The target was a Tr-type G domain-containing protein from Bacteroidota.

Target sequence: MEIIVLEGHSNKGKTTTIGLLHQILLQNGGTSTNKQPLGGDQNDFSDIVVNYKNLKIAIFTMGDNSTSISQAIVQYDSLGCNFFICSLSTGTPKIRAHNRINQYQNTRIQKTLSSQNISENQANNNDANQLFQLI

Starting nanobody, numbered sequentially along the chain: EVQLVESGGGLVQAGGSLRLFCAASGFTFSSLDMAWLRQAPGKRREWVALIFSSGITVYAKSVKDRFTISRDNAKNTVSLQMNSLKPEDTAIYFCAKFDLGGADFFSSWGQGTQVTVSS

Structure prediction before any mutation:
């Protein structure tokens, strides 16, 4: 299983960006199995997307909880997922999550923030497309 | 809470077929995601097939193209058609609720049904 991590500060568009990636996967022949809310203030969710390139793509956006990320990685790996796509909030160490992620082939992508030269929507779309290119 | 009862297990020769059934009780069966798992002697319990409430199915690599999971929401049943059986398919087979949002992905286990595949 390969792990793709979108890293950045809380409430900076990580869940929205992974939501855009989820939509891109569905638009490109992926099928949502059962998108589930994970709770919290950011509309976090999980899903397994199937049928895109005959892959099982796990999505898990609860980036603020190091223990939940670490447990989810083990559970989705046990389901035979090819990819695990998550967010990871910065500002605290997240030691359990980093230790688990580092046991796998992994790619870390930094969240692009809006500026005077790029809108929030553009930043999120650009990051979602960058994530999609790694699948 | 959902209660699950497995049936249809037995002794079969290698290359044979068997159909397992899972009877579920509960008001929300049509909204549940369901699974078949198995446990061979001395091994950990492993999933073999998933069926989502949408009807989408997912299979473990070891059983893909040989096993078929299906559901009948009118009868509150989940079935597992097992074809081209091998001695390595010998296990106790369990029906379970599957929940991606849960702390554990599999819960509400049945008692299981024994499948024995002779060479």
């Amino acid at each position: 299983m390969e792990i793709i991590v979108l890293e950045g500060h809380s409430n900076k568009g990580k869940t929205t960006t992974i939501g855009l990636l989820h939509q891109i996967l569905l638009q490109n022949g992926g099928t949502s199995t059962n998108k589930q809310p994970l709770g919290g203030d950011q509309n976090d969710f999980s899903d397994i997307v199937v049928n895109y390139k005959n892959l099982k793509i796990a999505i898990f956006t609860m980036g603020d909880n190091s223990t939940s990320i670490s447990q989810a990685i083990v559970q989705y790996d046990s389901l035979g997922c090819n990819f695990f796509i998550c967010s990871l909030s910065t500002g605290t160490p997240k030691i359990r999550a980093h230790n688990r992620i580092n046991q796998y082939q992994n790619t870390r992508i930094q969240k692009t923030l809006s500026s005077q030269n790029i809108s929030e929507n553009q930043a999120n779309n650009n990051d979602a497309n960058q994530l999609f290119q790694l699948i | 809470e959902v209660q699950l009862v497995e049936s249809g297990g037995g002794l079969v020769q290698a290359g044979g077929s068997l159909r397992l059934f899972c009877a579920a009780s509960g008001f929300t069966f049509s909204s549940l995601d369901m699974a078949w798992l198995r446990q061979a002697p001395g091994k950990r319990r492993e999933w073999v097939a998933l069926i989502f409430s949408s009807g989408i199915t997912v299979y473990a690599k070891s059983v893909k193209d040989r096993f078929t999971i299906s559901r009948d929401n009118a009868k509150n049943t989940v079935s597992l058609q097992m074809n081209s059986l091998k001695p390595e398919d010998t296990a106790i087979y369990f029906c379970a609720k599957f929940d991606l949002g849960g702390a554990d992905f599999f819960s509400s286990w049945g008692q299981g049904t024994q499948v024995t595949v002779s060479s």

All structures and outcomes described here are computational predictions, and none has been checked by experiment.

The edit V58F, in the binder's CDR2, was predicted to boost binding greatly. Valine had rested against the target's K56, whereas phenylalanine kept that contact and also reached the target's I48 and V50. The larger ring probably succeeded by covering nonpolar surface that valine was too short to reach, while still lying along the lysine side chain. The binder's F52 lost its contact with the target's N34, apparently a small price. This variant became the running best.

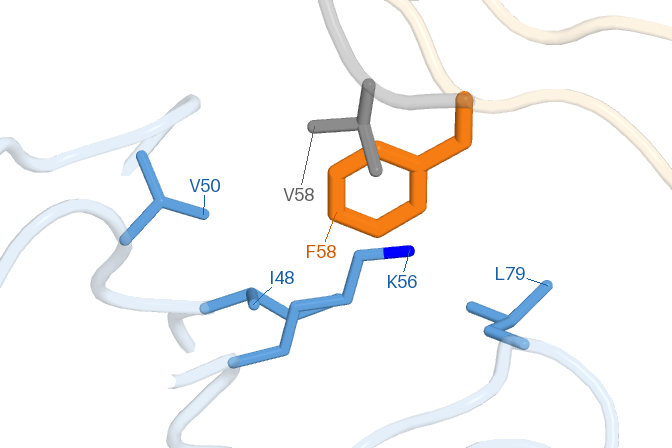
V58F is shown with the old side chain in gray, the new one in orange, and target residues I48, V50, K56 and L79 in blue. Here and below, any dashes link polar atoms that lie close in one sampled model; the text counts only contacts that most of the models share.

With G101A, in CDR3, predicted affinity decreased sharply. Glycine had only grazed the target's Q36, L38 and S46, and alanine added no more than a light touch on the target's P37. These contacts did not explain so large a loss. Glycine can adopt backbone angles that are costly for other residues, so even a methyl group may have disturbed the shape of the loop. The edit was dropped.

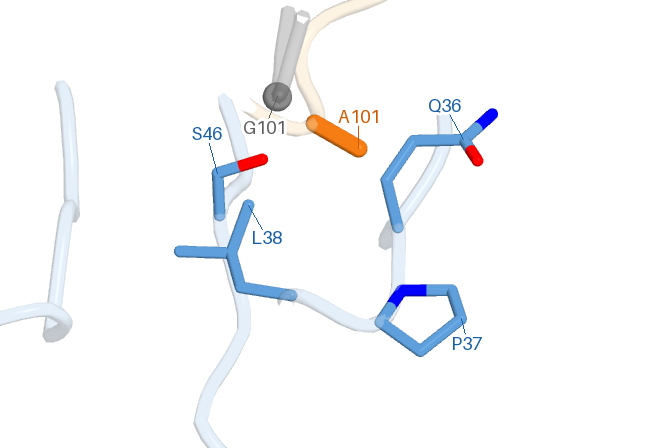
G101A is shown beside target residues Q36, P37, L38 and S46.

G101Y, at the same position, ranked worse than the running best. In place of glycine's glancing contacts, the tyrosine settled against the target's L38 and M62. Since this large residue did less harm than alanine, bulk alone was an unlikely explanation. One reading of both variants was that losing glycine carried a conformational cost, which the ring's new contacts partly repaid. Glycine was retained.

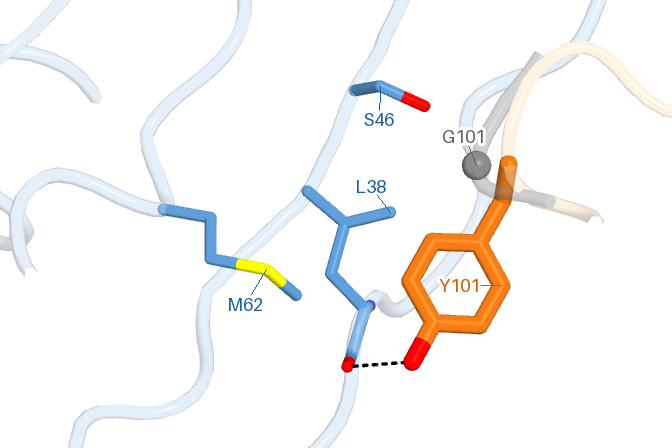
G101Y is shown with target residues L38, S46 and M62.

The CDR2 edit S53H left predicted affinity essentially unchanged. Serine had brushed the target's T33 and N34, and histidine made fuller contact with N34. The binder's F52 and L100 also came against that asparagine, and the backbone of its G101 gained a hydrogen bond to the target's Q36. Burying polar groups means stripping water from them, which may have cancelled the value of the added contacts. The edit was not carried forward.

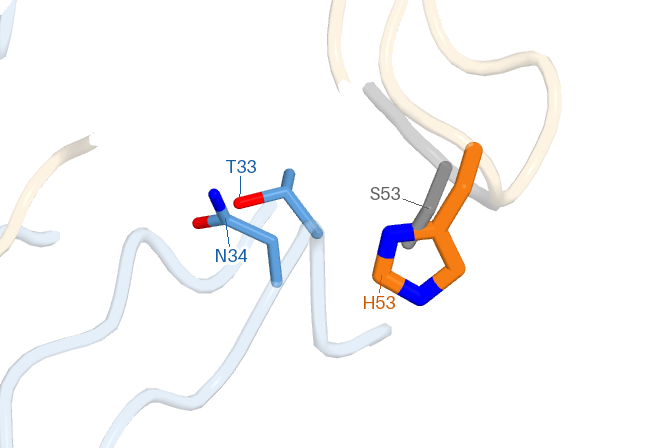
S53H appears next to target residues T33 and N34.

A103P, in CDR3, was predicted to diminish binding. Alanine had made only slight contact with the target's Q75, and proline remained similarly peripheral, skimming the target's Q71 and Q75. The contacts offered little explanation. Proline restricts the backbone and removes its amide hydrogen, and either change could have been unfavorable in this loop. The running best kept its alanine.

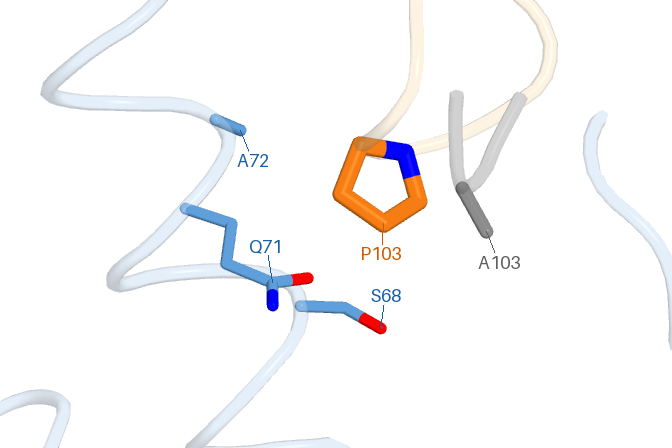
A103P is drawn with target residues S68, Q71 and A72.

The variant carrying D33Y, in CDR1, ranked far worse. Aspartate had sat against the target's N34 and formed a hydrogen bond with it. Tyrosine still touched N34 but gave up that bond, instead contacting and hydrogen bonding to the target's Q36. The exchange suggested that these bonds were not equivalent: a short carboxylate is well suited to accepting a bond from an asparagine amide, and a bulky ring may have fitted this polar loop poorly. Aspartate stayed.

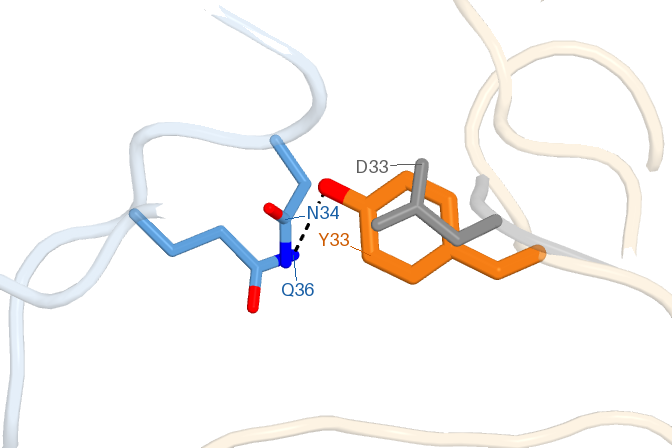
D33Y is shown alongside target residues N34 and Q36.

Predicted affinity decreased with F105T, in CDR3. Phenylalanine had lain across Q75, Y76 and L79 on a target helix, while threonine offered only a hydrogen bond to Q75. A polar link to a glutamine, which water can also satisfy, was probably poor compensation for the surface that the ring had covered. The running best was unchanged.

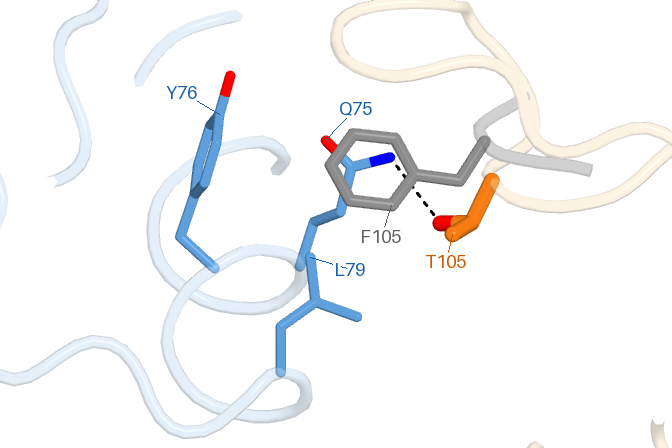
F105T is shown with target residues Q75, Y76 and L79.

L100R, also in CDR3, was predicted to diminish binding severely. Leucine had nestled against D47 and I48 on a target strand and Y76 on the target helix. The arginine variant could not be placed reliably on the target, so its contacts were unknown. Although the nearby aspartate might seem a natural partner for arginine, the isoleucine and tyrosine probably made this site too nonpolar for a long, charged side chain. The edit was discarded.

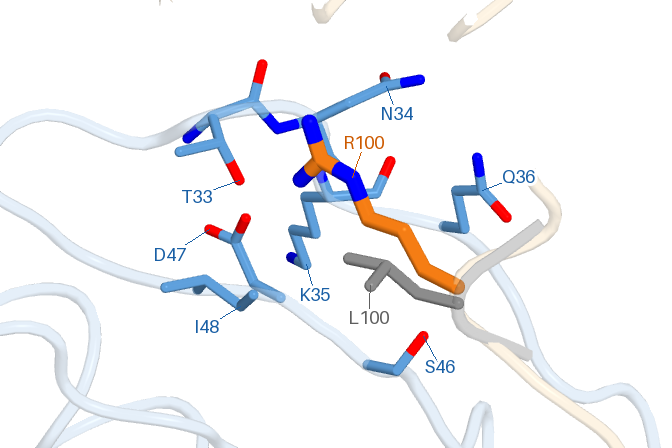
L100R is laid onto the earlier design's pose, among target residues including N34, Q36, S46, D47 and I48.

The CDR3 variant F105W ranked far below the running best. Tryptophan touched the same target residues as phenylalanine, namely Q75, Y76 and L79, and the backbone of the binder's L100 even gained a hydrogen bond to the target's S46. Nothing in those contacts accounted for the loss. The larger indole may have met the helix at a strained angle, which would mean that shape mattered here as well as aromatic character. Phenylalanine was kept.

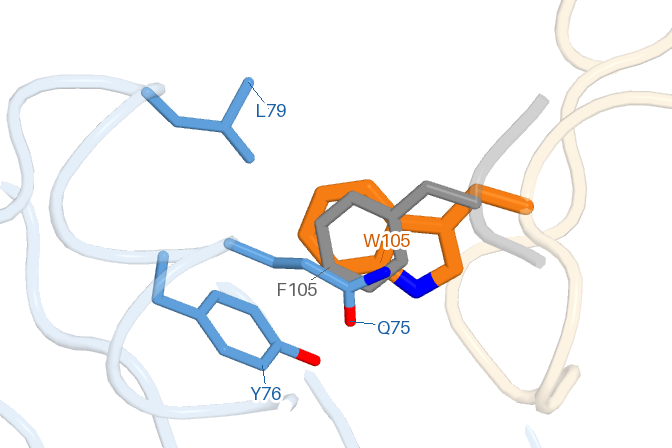
F105W appears beside target residues Q75, Y76 and L79.

With L100M, in CDR3, predicted affinity increased. Methionine preserved leucine's contacts with the target's D47, I48 and Y76 and extended to the target's N34, while its backbone formed a hydrogen bond to the target's S46. Its unbranched, flexible side chain probably followed the surface more closely while remaining nonpolar. The same backbone bond had appeared with F105W, so that bond by itself did not guarantee a gain. The running best now carried V58F+L100M.

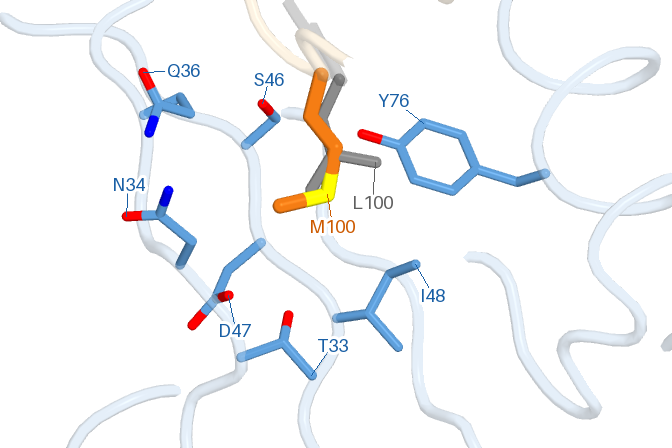
L100M is shown among target residues including N34, S46, D47, I48 and Y76.

M100Y, which replaced that methionine, lowered predicted affinity steeply. No dependable model of the complex emerged, leaving it unclear what became of methionine's contacts with the target's N34, D47, I48 and Y76, or of the backbone bond to S46. Taken with leucine, arginine and methionine, the result suggested a site suited to a nonpolar side chain of moderate size, with little room for a rigid ring bearing a hydroxyl. Methionine remained in the running best.

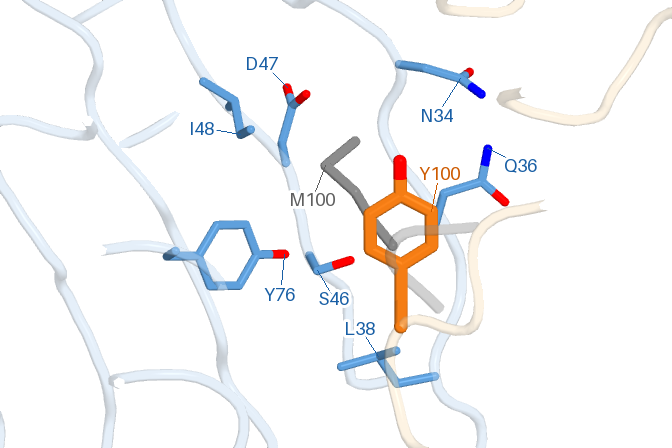
M100Y is drawn with target residues including N34, L38, S46, D47, I48 and Y76.

F105V, in CDR3, ranked much worse. In the running best, phenylalanine covered the target's Q75, Y76 and L79, and its backbone was hydrogen bonded to Q75. The valine variant's position on the target was too uncertain for its contacts to be read. Valine is nonpolar but short and branched close to the backbone, so it probably could not span the helical surface as the ring had. The edit was not kept.

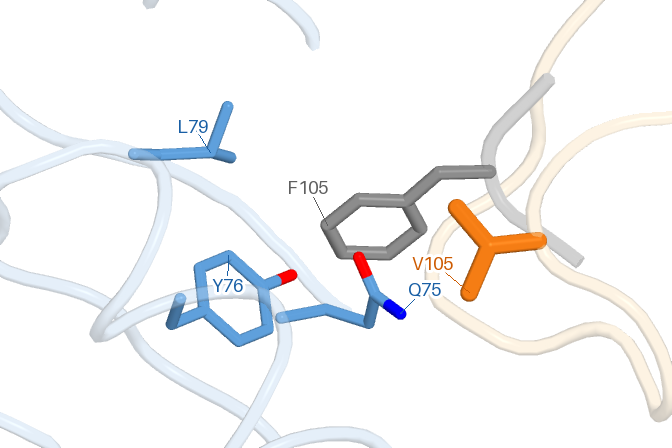
F105V is shown near target residues Q75, Y76 and L79.

The CDR2 edit F52S was predicted to diminish binding greatly. Serine maintained phenylalanine's contact with the target's T33 and added a hydrogen bond to that residue's backbone. Further bonds formed from the binder's D33 and the backbone of its F98 to the target's Q36, and from the binder's S53 to the target's N34.

Elsewhere, however, the binder's framework residue W47 lost its hydrogen bond to the backbone of the target's S78. The binder's L50 also parted from the target's L79, and the binder's F58 from the target's V50. Removing the ring seemed to have shifted the nanobody toward the polar loop at the expense of more valuable nonpolar contacts. Phenylalanine was retained.

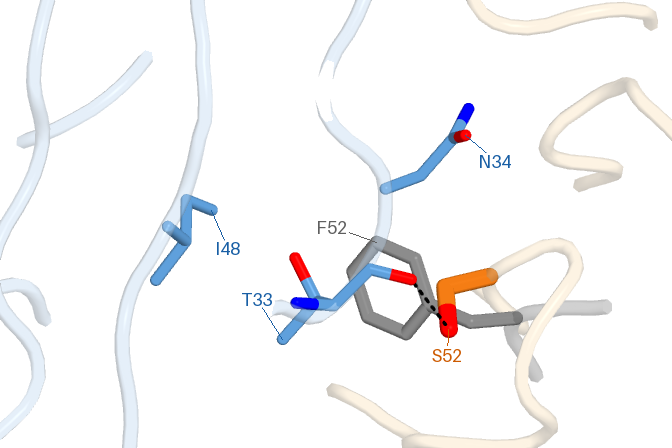
F52S is shown with target residues T33, N34 and I48.

D104K, in CDR3, ranked better than the running best. Aspartate and lysine alike only grazed the target's Q75, so direct contacts did not explain the gain. Reversing the charge may have improved longer-range electrostatics or altered the loop's preferred shape, but no salt bridge to the target was seen. The edit was carried forward, making V58F+L100M+D104K the running best.

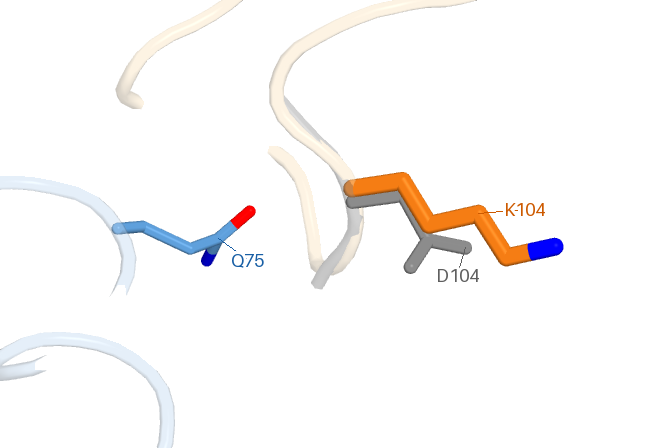
D104K appears beside target residue Q75.

With F105S, in CDR3, predicted affinity decreased sharply. Serine touched the target's Q75 and hydrogen bonded to it, but lost phenylalanine's contacts with the target's Y76 and L79. The binder's M100 also lost its contact with the target's N34 and its backbone bond to the target's S46. As with threonine, a small polar residue failed to replace the ring, and the wider losses suggested that phenylalanine also helped to position the rest of CDR3. The edit was dropped.

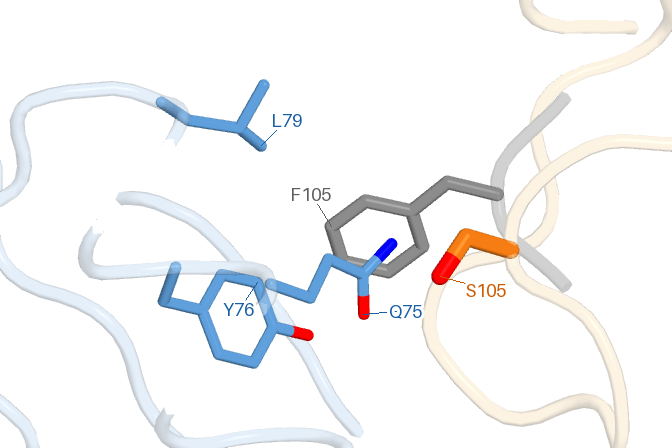
F105S is drawn with target residues Q75, Y76 and L79.

The best design overall was V58F+L100M+D104K. It ranked far better than the starting nanobody, and its interface was predicted with confidence.

Final sequence: EVQLVESGGGLVQAGGSLRLFCAASGFTFSSLDMAWLRQAPGKRREWVALIFSSGITFYAKSVKDRFTISRDNAKNTVSLQMNSLKPEDTAIYFCAKFDMGGAKFFSSWGQGTQVTVSS

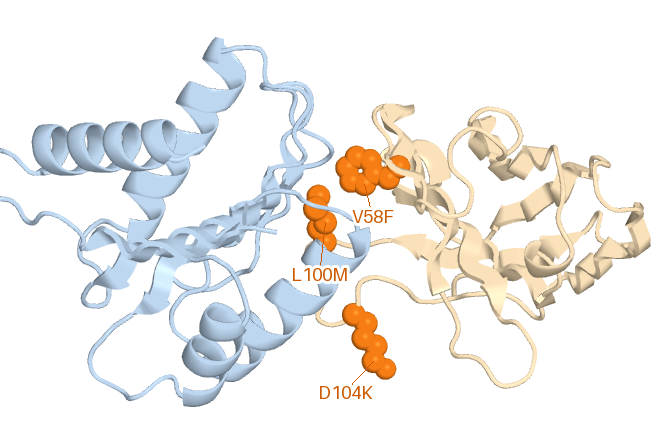
The whole final complex is shown with the target in pale blue, the binder in pale orange, and the side chains that differ from the start as orange spheres.

Against this target, the predictions favored closely fitted nonpolar side chains over the target's I48, V50, Y76 and L79. On the binder, that meant phenylalanine at position 58 to reach the target's I48 and V50, and flexible methionine at position 100 to bridge strand and helix. Position 105 called for phenylalanine against the helix, where threonine, serine, valine and tryptophan all ranked worse. The binder's W47, L50 and F98 also gathered around the target's L79 in the final model, although they were never varied.

Along the target's polar loop, the predictions favored keeping the binder's D33 as a hydrogen-bond partner for the target's N34, and the binder's F52 against the target's T33. Within CDR3, they preferred glycine at 101, alanine over proline at 103, and lysine over aspartate at 104, even though these positions made little direct contact. The changes to avoid were arginine or tyrosine at binder position 100, tyrosine at 33, and the exchange of a well-seated ring for a small polar residue, even when it brought new hydrogen bonds.